# Fitting a minibinder to a DUF5606 protein

A tyrosine sits on a strand of the DUF5606 domain-containing protein from Myroides, offering a binder both an aromatic ring to lean on and a hydroxyl for hydrogen bonding. It belongs to the site addressed here by a helical minibinder of 91 residues.

Target sequence: MSLEKVLAISGKPGLFELIVQTRTGFIAESLVDGKRSTVGLKNNVSLLSEISIYTHEGEIKLFDVFKNIATKENNGEAISHKASDPELVAYFQEVLPNYDSERVYNSDIKKVLNWYNIVQKRGLIQEAFQEAVEESK

Starting binder: SALERFLDWLRRHGPFELRFEEEELAREFGEEAVEIANKYRHYAALAVLLPGADEEIVRMIREEFRDRPRLAEGLIELVREYRERKRRERQ

Predicted complex (target, then binder):
């Protein structure tokens, strides 16, 4: 499984992986609790690999921000998204010093950190970045 | 035209998820445009995740927007462009 398959589903909390296509939709697995469910055409999906974060010099992909967090935390958990706003801003400034605070809201920072911790808890951060570090030796 | 400007906006911004793009889109094109952008994001994601489903995705878009065929064809073009771009990036 890879970060490239991680998706968000409208009306459903958390993050999901596409498992298999069915005749009327698809089956998704929750990254939070591992439960599988059928997702129909009434739900809108979004692919996390296409999300970008604004900086003063352009855009950076969300998964590159995840890589920065992973480097800072040695592939461990990030700060809780429930931390105070000043703590979240200070943390994010370490992770992405040039982020565009006029376009990236504190609620966006919370969403990014929540998503990182979900995928980290499923082991996807370690799989995505630890393997690349080992090859760079 | 307004439709062409909207489709070009979607092309430039891609299938977004963050709040800033929704607010900008609603301000420039109205609240219904946000719902349509959510559908573009949905079908773009399916096109990447389900490589054998191109004709089914086209049918779904045409059915959903059958009362607005120019919009439907514009969205289909955007989804095909997006999928082709993602295919080239993986090579």
């Amino acid at each position: 499984m890879s970060l490239e398959k991680v998706l968000a589903i409208s009306g459903k909390p958390g993050l999901f992986e596409l498992i298999v296509q069915t005749r009327t939709g698809f089956i998704a697995e929750s990254l939070v609790d591992g439960k599988r469910s059928t997702v129909g055409l009434k739900n809108n999906v979004s692919l996390l690999s296409e999300i970008s974060i604004y900086t003063h010099e352009g855009e950076i992909k969300l998964f590159d921000v995840f890589k920065n967090i992973a480097t800072k935390e040695n592939n461990g958990e990030a700060i809780s998204h429930k931390a105070s706003d000043p703590e979240l801003v200070a943390y994010f400034q370490e992770v992405l010093p040039n982020y565009d605070s006029e376009r990236v809201y504190n609620s966006d920072i919370k969403k990014v950190l929540n998503w990182y911790n979900i995928v980290q808890k499923r082991g996807l951060i370690q799989e995505a970045f630890q393997e690349a570090v080992e090859e760079s030796k | 035209s307004a439709l062409e400007r909207f489709l070009d906006w979607l092309r430039r911004h891609g299938p977004f998820e963050l709040r800033f793009e929704e607010e900008e889109l609603a301000r420039e094109f109205g609240e219904e445009a946000v719902e349509i952008a959510n559908k573009y994001r949905h079908y773009a994601a399916l096109a990447v995740l389900l490589p054998g489903a191109d004709e089914e995705i086209v049918r779904m878009i045409r059915e959903e927007f059958r009362d607005r065929p120019r919009l439907a064809e514009g969205l289909i073009e955007l989804v095909r462009e997006y999928r082709e771009r993602k295919r080239r990036e993986r090579q």

All structures and outcomes described here are plausible computed predictions, untested by experiment.

## The binder's first loop and third helix

Trial 1 combined P15K, R41N and H42G, and the variant was predicted to associate about as readily as the running best, then the starting design. In the binder's first loop, K15 formed a salt bridge with target E59. On helix 3, N41 lost the arginine's contact with target S46, and G42 gave up hydrogen bonds to the backbone of target N43 and V45. Gains may have offset losses, and the swaps were not kept.

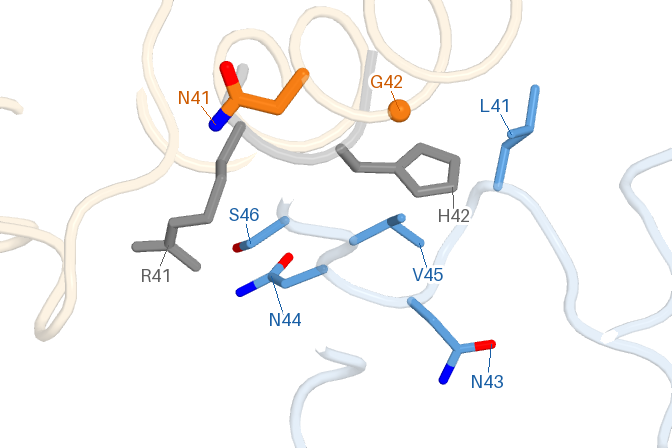
H42G and R41N near target N43, N44, V45 and S46, with old side chains in gray, new ones in orange and target residues in blue. The close-ups each come from a single predicted structure, whose polar contacts are dashed; a bond that most other predictions lack is treated as absent in the text.

Trial 2 paired L18Q with L50S, and predicted affinity came out about even. Binder Q18 traded packing against target I51 and D108 for contact with Y54 and a hydrogen bond to the S52 backbone. In a later loop, binder S50 hydrogen-bonded to target Q21 but left target L18. Polar bonds perhaps compensated for lost packing, and the starting design stayed.

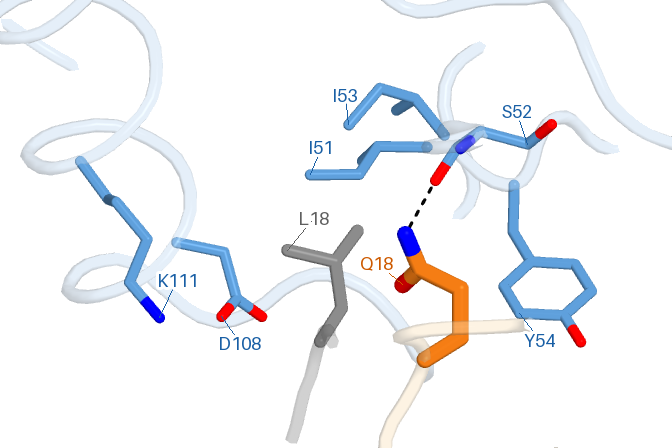
L18Q beside target I51, S52, Y54 and D108.

Introduced in trial 3, A45R loosened predicted binding. The alanine on helix 3 had only grazed target V45 and L47, and the variant could not be placed reliably. A long, charged side chain may have been hard to accommodate beside those hydrophobic residues.

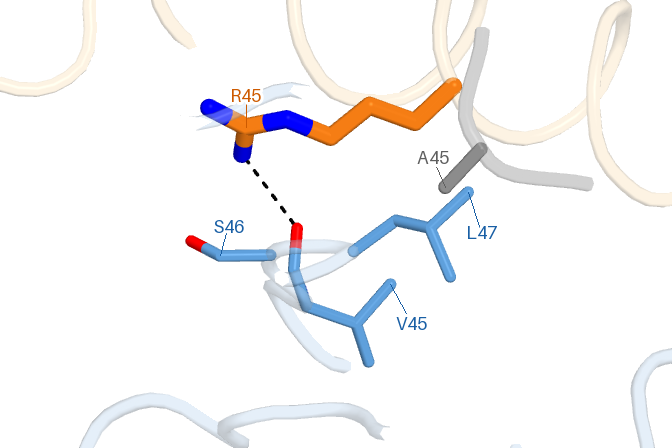
A45R beside target V45, S46 and L47.

In trial 4, F20D and R41M were predicted to make the binder stick less tightly. F20, on helix 2, had rested against target Y54 and R103, and binder R41 against target S46. No dependable arrangement emerged. Aspartate is a poor substitute for an aromatic face, though either swap could have been responsible.

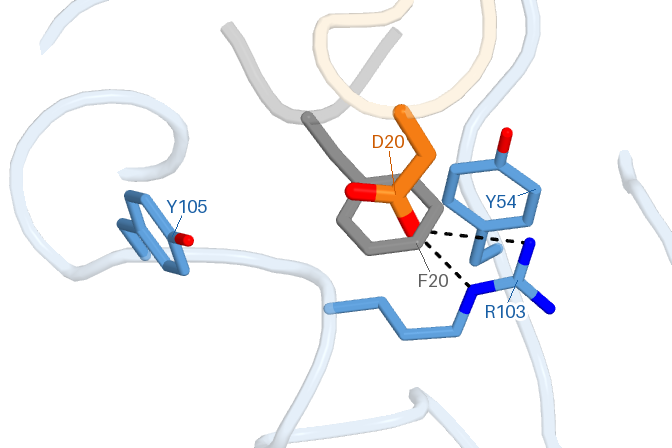
F20D near target Y54, R103 and Y105.

Trial 5 combined L18K, H42F and L50F, giving a variant expected to associate less readily. The swaps placed a charge where leucine had met target I51, and bulkier rings near target V45 and Q21. Crowding or burial of charge might explain the result, but the new contacts were uncertain.

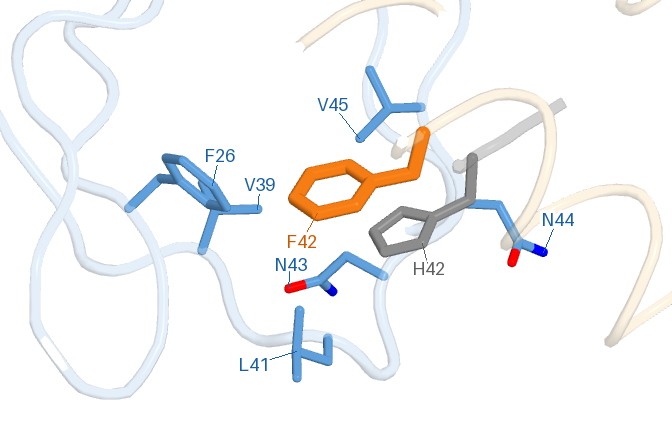
H42F among target F26, V39, L41, N44 and V45.

Trial 6 tested P15E alone, and its predicted affinity came out ahead, making it the running best. Proline had leaned on target E50, whereas glutamate formed a salt bridge with target K61 despite the like charge of target E59 nearby. Binder F16 gained a backbone hydrogen bond with target S52, while binder F20 and E21 let go of target Y54. Either the charge or a more flexible loop could have helped.

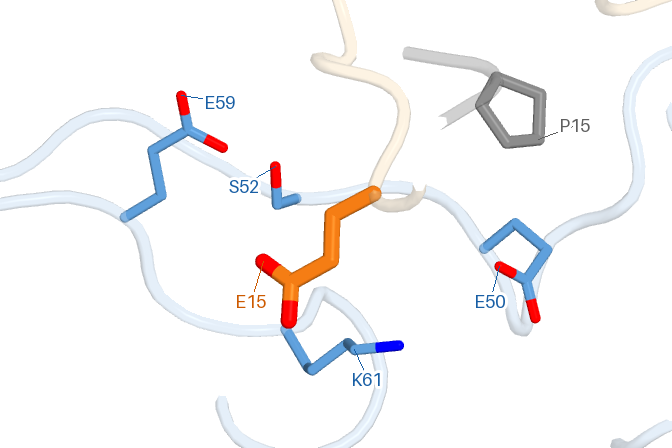
P15E near target E50, S52, E59 and K61, with the old binder laid onto the new pose.

Built into that design in trial 7, E15M, R41M and L50N greatly loosened predicted binding. They removed the charge that paired with target K61 and the leucine that covered target L18 and Q21, whereas binder R41 had merely brushed target V45. The first two losses looked the likelier causes, but no trustworthy complex was available to check.

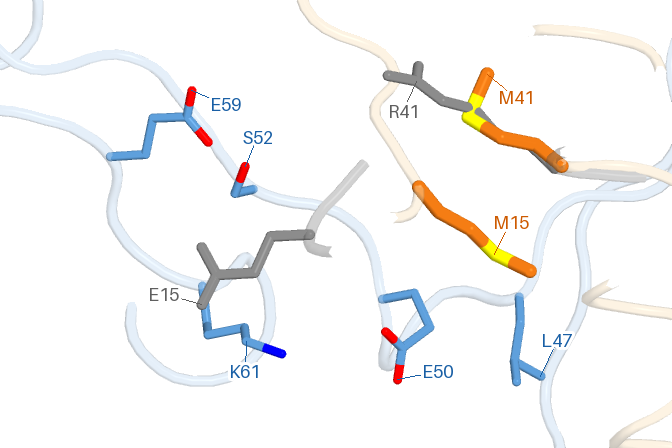
E15M and R41M with target L47, E50, E59 and K61, the variant laid onto the earlier design's pose.

Trial 8's swaps, R19W, K39L and A53Q, were expected to make the binder stick far less tightly. On helix 2, R19 had bonded to the backbone of target R103, lain against Y105 and paired with D108. Tryptophan could not supply that charge, nor could leucine keep binder K39's hydrogen bond to target N44. Those losses plausibly mattered, although the variant's placement was unresolved.

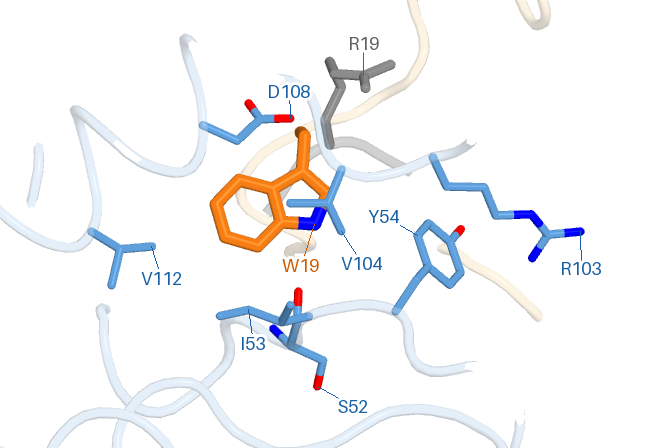
R19W near target Y54, R103, V104 and D108.

## The target's Y54 strand and L41 loop

Trial 9 paired E17F with V48K, and the variant, predicted to associate more readily, became the running best. Binder E17 had sat close to the similarly charged target E59. Phenylalanine removed that repulsion and spread across target S52, I53, Y54 and E59. On helix 3, K48 retained valine's contact with target L47 and added salt bridges to E4 and E50. Both swaps looked suitable, but neither was tested alone.

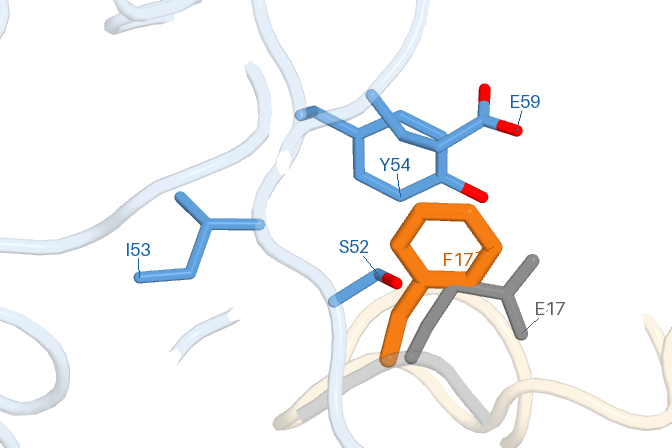
E17F beside target S52, I53, Y54 and E59.

With N38H in trial 10, computed affinity came out about even. Asparagine and histidine alike only skimmed target N44 from helix 3, and the running best was unchanged.

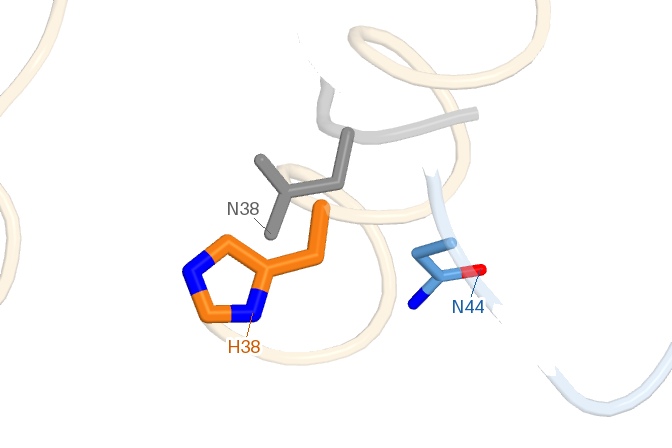
N38H beside target N44.

Added together in trial 11, N38H, H42L and Y43L tightened predicted binding and were carried forward. Binder L42 exchanged histidine's hydrogen bond to the target V45 backbone for packing against F26, V39, G40 and L41. Binder L43 reached target L41, where tyrosine had made no lasting contact, and binder H38 now hydrogen-bonded to target N44. Since N38H alone had been neutral, the gain probably needed one or both leucines on this hydrophobic patch.

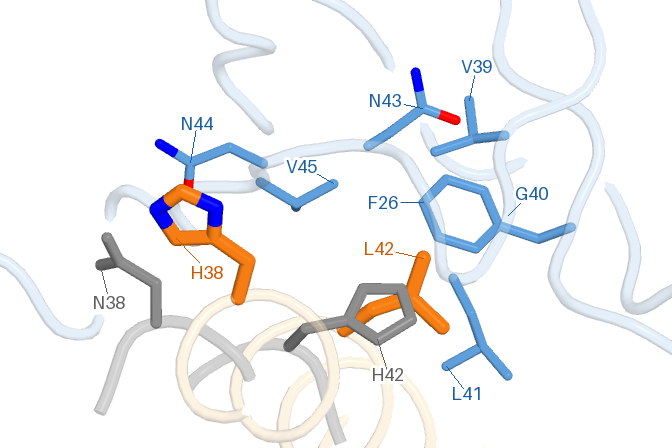
H42L and N38H with target F26, V39, G40, L41 and N44.

In trial 12, L42Q and K48H made the modelled binder stick far less tightly. Binder Q42 bonded to the backbone of target L41 but withdrew from F26, V39 and G40. Binder H48 lost lysine's hold on target L47, S49 and E50. The new hydrogen bond apparently could not repay the lost packing and charge pairing.

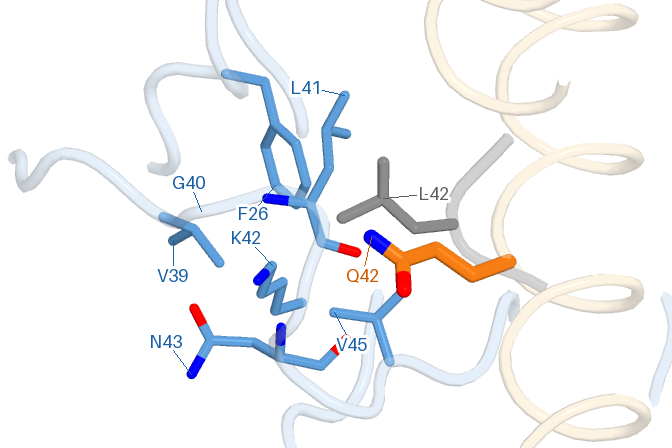
L42Q among target F26, V39, L41 and V45.

## The binder's loop beside target S52

Trial 13 combined H13R with E15P, and the variant was predicted to associate more readily, becoming the running best. Neither R13 on helix 1 nor the restored proline touched the target steadily, so their own contacts did not explain the gain. Nearby, binder L18 moved from target I51 onto S52, Y54 and E59, while binder F17 left Y54. Binder E15 had already lost its salt bridge to target K61 in trial 11, which may have made it dispensable.

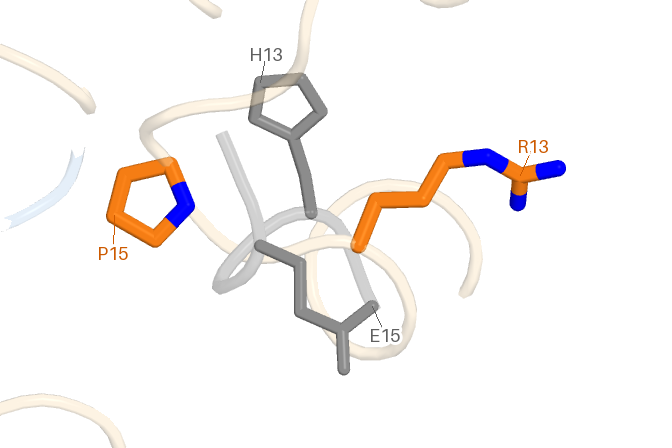
E15P and H13R, with the old binder laid onto the new pose and no target residue near enough to draw.

Trial 14 paired F16M with K39Y, and predicted affinity came out behind. Binder M16 still met target S46, L47 and E50, and binder Y39 still met target L41. However, binder F17 replaced its neighbour L18 against target S52, Y54 and E59. That shift may have been costly, even though the swapped positions kept their partners.

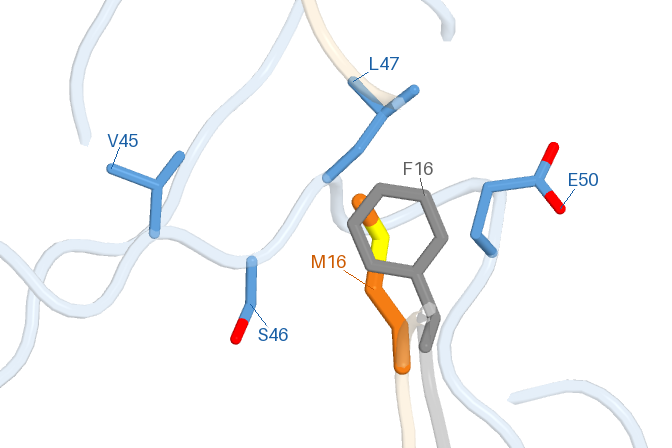
F16M beside target S46, L47 and E50.

## Around target F26 and E50

Placed in the running best in trial 15, L46S and A53T loosened predicted binding. On helix 3, S46 still touched target F26, and the binder's loop residue T53 settled against target Q21. Serine offers an aromatic ring little hydrophobic surface, which may have mattered. Binder L49 also left target L7, and binder F20 lost a backbone hydrogen bond to target Y54.

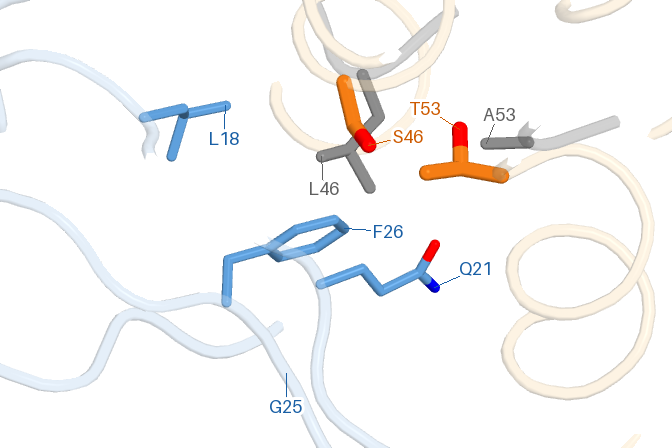
L46S and A53T near target L18, Q21, G25 and F26.

Trial 16's H38L, K39V and K86V were expected to make the binder stick less tightly. Binder L38 touched target N44 without histidine's hydrogen bond, while binder V39 stayed against target L41. On helix 5, V86 lost the salt bridge to target E50. Removing these polar partners was a likely cost, and binder F20's bond to target Y54 disappeared here too.

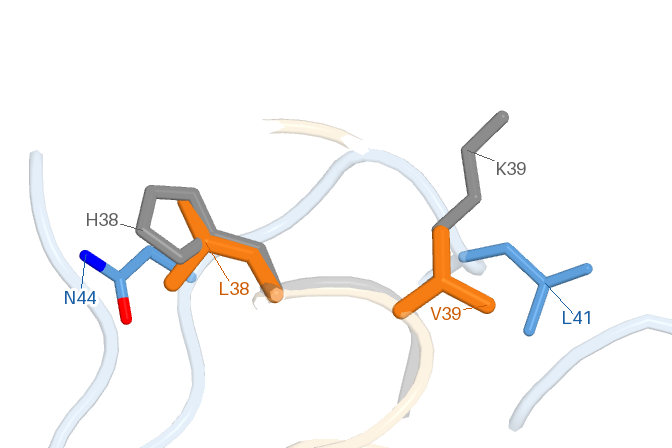
H38L and K39V beside target L41 and N44.

Trial 17 combined L18K, A45F and R59Q, giving a variant predicted to associate far less readily. Binder K18 gained a salt bridge to target E59, binder F45 reached target L7, L18 and F26, and Q59 on helix 4 removed a like charge near target R23. These attractive changes did not explain the result. The larger ring perhaps crowded the interface, since binder L49 left target L7, and binder F20 again lost its bond to target Y54.

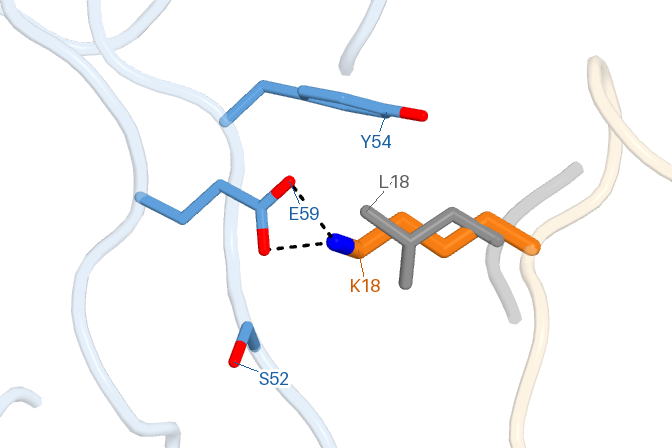
L18K beside target S52, Y54 and E59.

With F16N, R59N and Y82H in trial 18, computed affinity came out far behind. Binder N16 surrendered phenylalanine's packing against target S46, L47 and E50, and H82 on helix 5 lost tyrosine's hydrogen bond to that glutamate. Binder N59 made no lasting contact. Losses around target E50 offered a plausible cause, although both trials that replaced binder R59 fared badly.

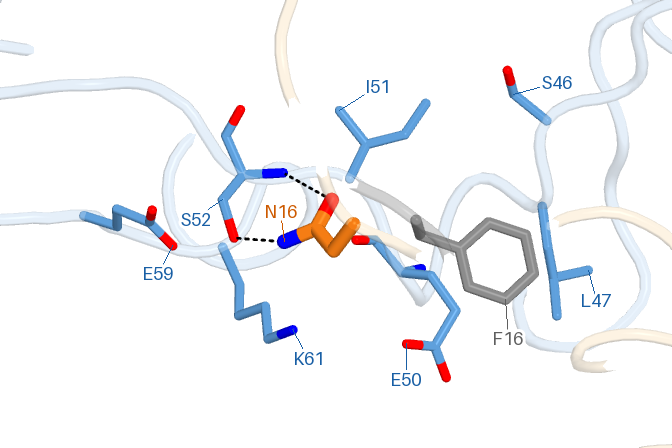
F16N near target S46, L47, E50 and K61.

## The whole interface

The best design overall came from trial 13 and was predicted to bind far better than the start. It carried H13R, E17F, N38H, H42L, Y43L and V48K, with position 15 back at proline.

Final binder: SALERFLDWLRRRGPFFLRFEEEELAREFGEEAVEIAHKYRLLAALAKLLPGADEEIVRMIREEFRDRPRLAEGLIELVREYRERKRRERQ

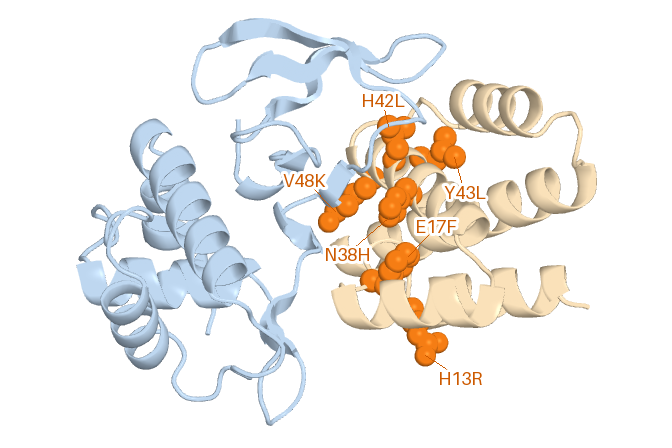
The final complex, with the target in pale blue, the binder in pale orange and side chains that differ from the start as orange spheres.

The predictions favored a hydrophobic face along the binder's third helix. Its leucines 42, 43 and 46 covered the target patch around F26 and L41, while binder L49 and a small A45 met target L47. Closer to the binder's N terminus, they favored an aromatic F16 against target L47 and E50, hydrophobic residues at 18 and 20 against target Y54, and arginine at 19 opposite target D108.

Around that packing, the favored design supplied polar partners: binder H38 for target N44, and binder K48, Y82 and K86 for target E50. The predictions argued against bulk at binder position 45, small polar residues at 16, 20 or 46, glutamine in place of L42, and removal of target E50's partners. Most of those warnings came from combined swaps, so they apply less certainly to any single position.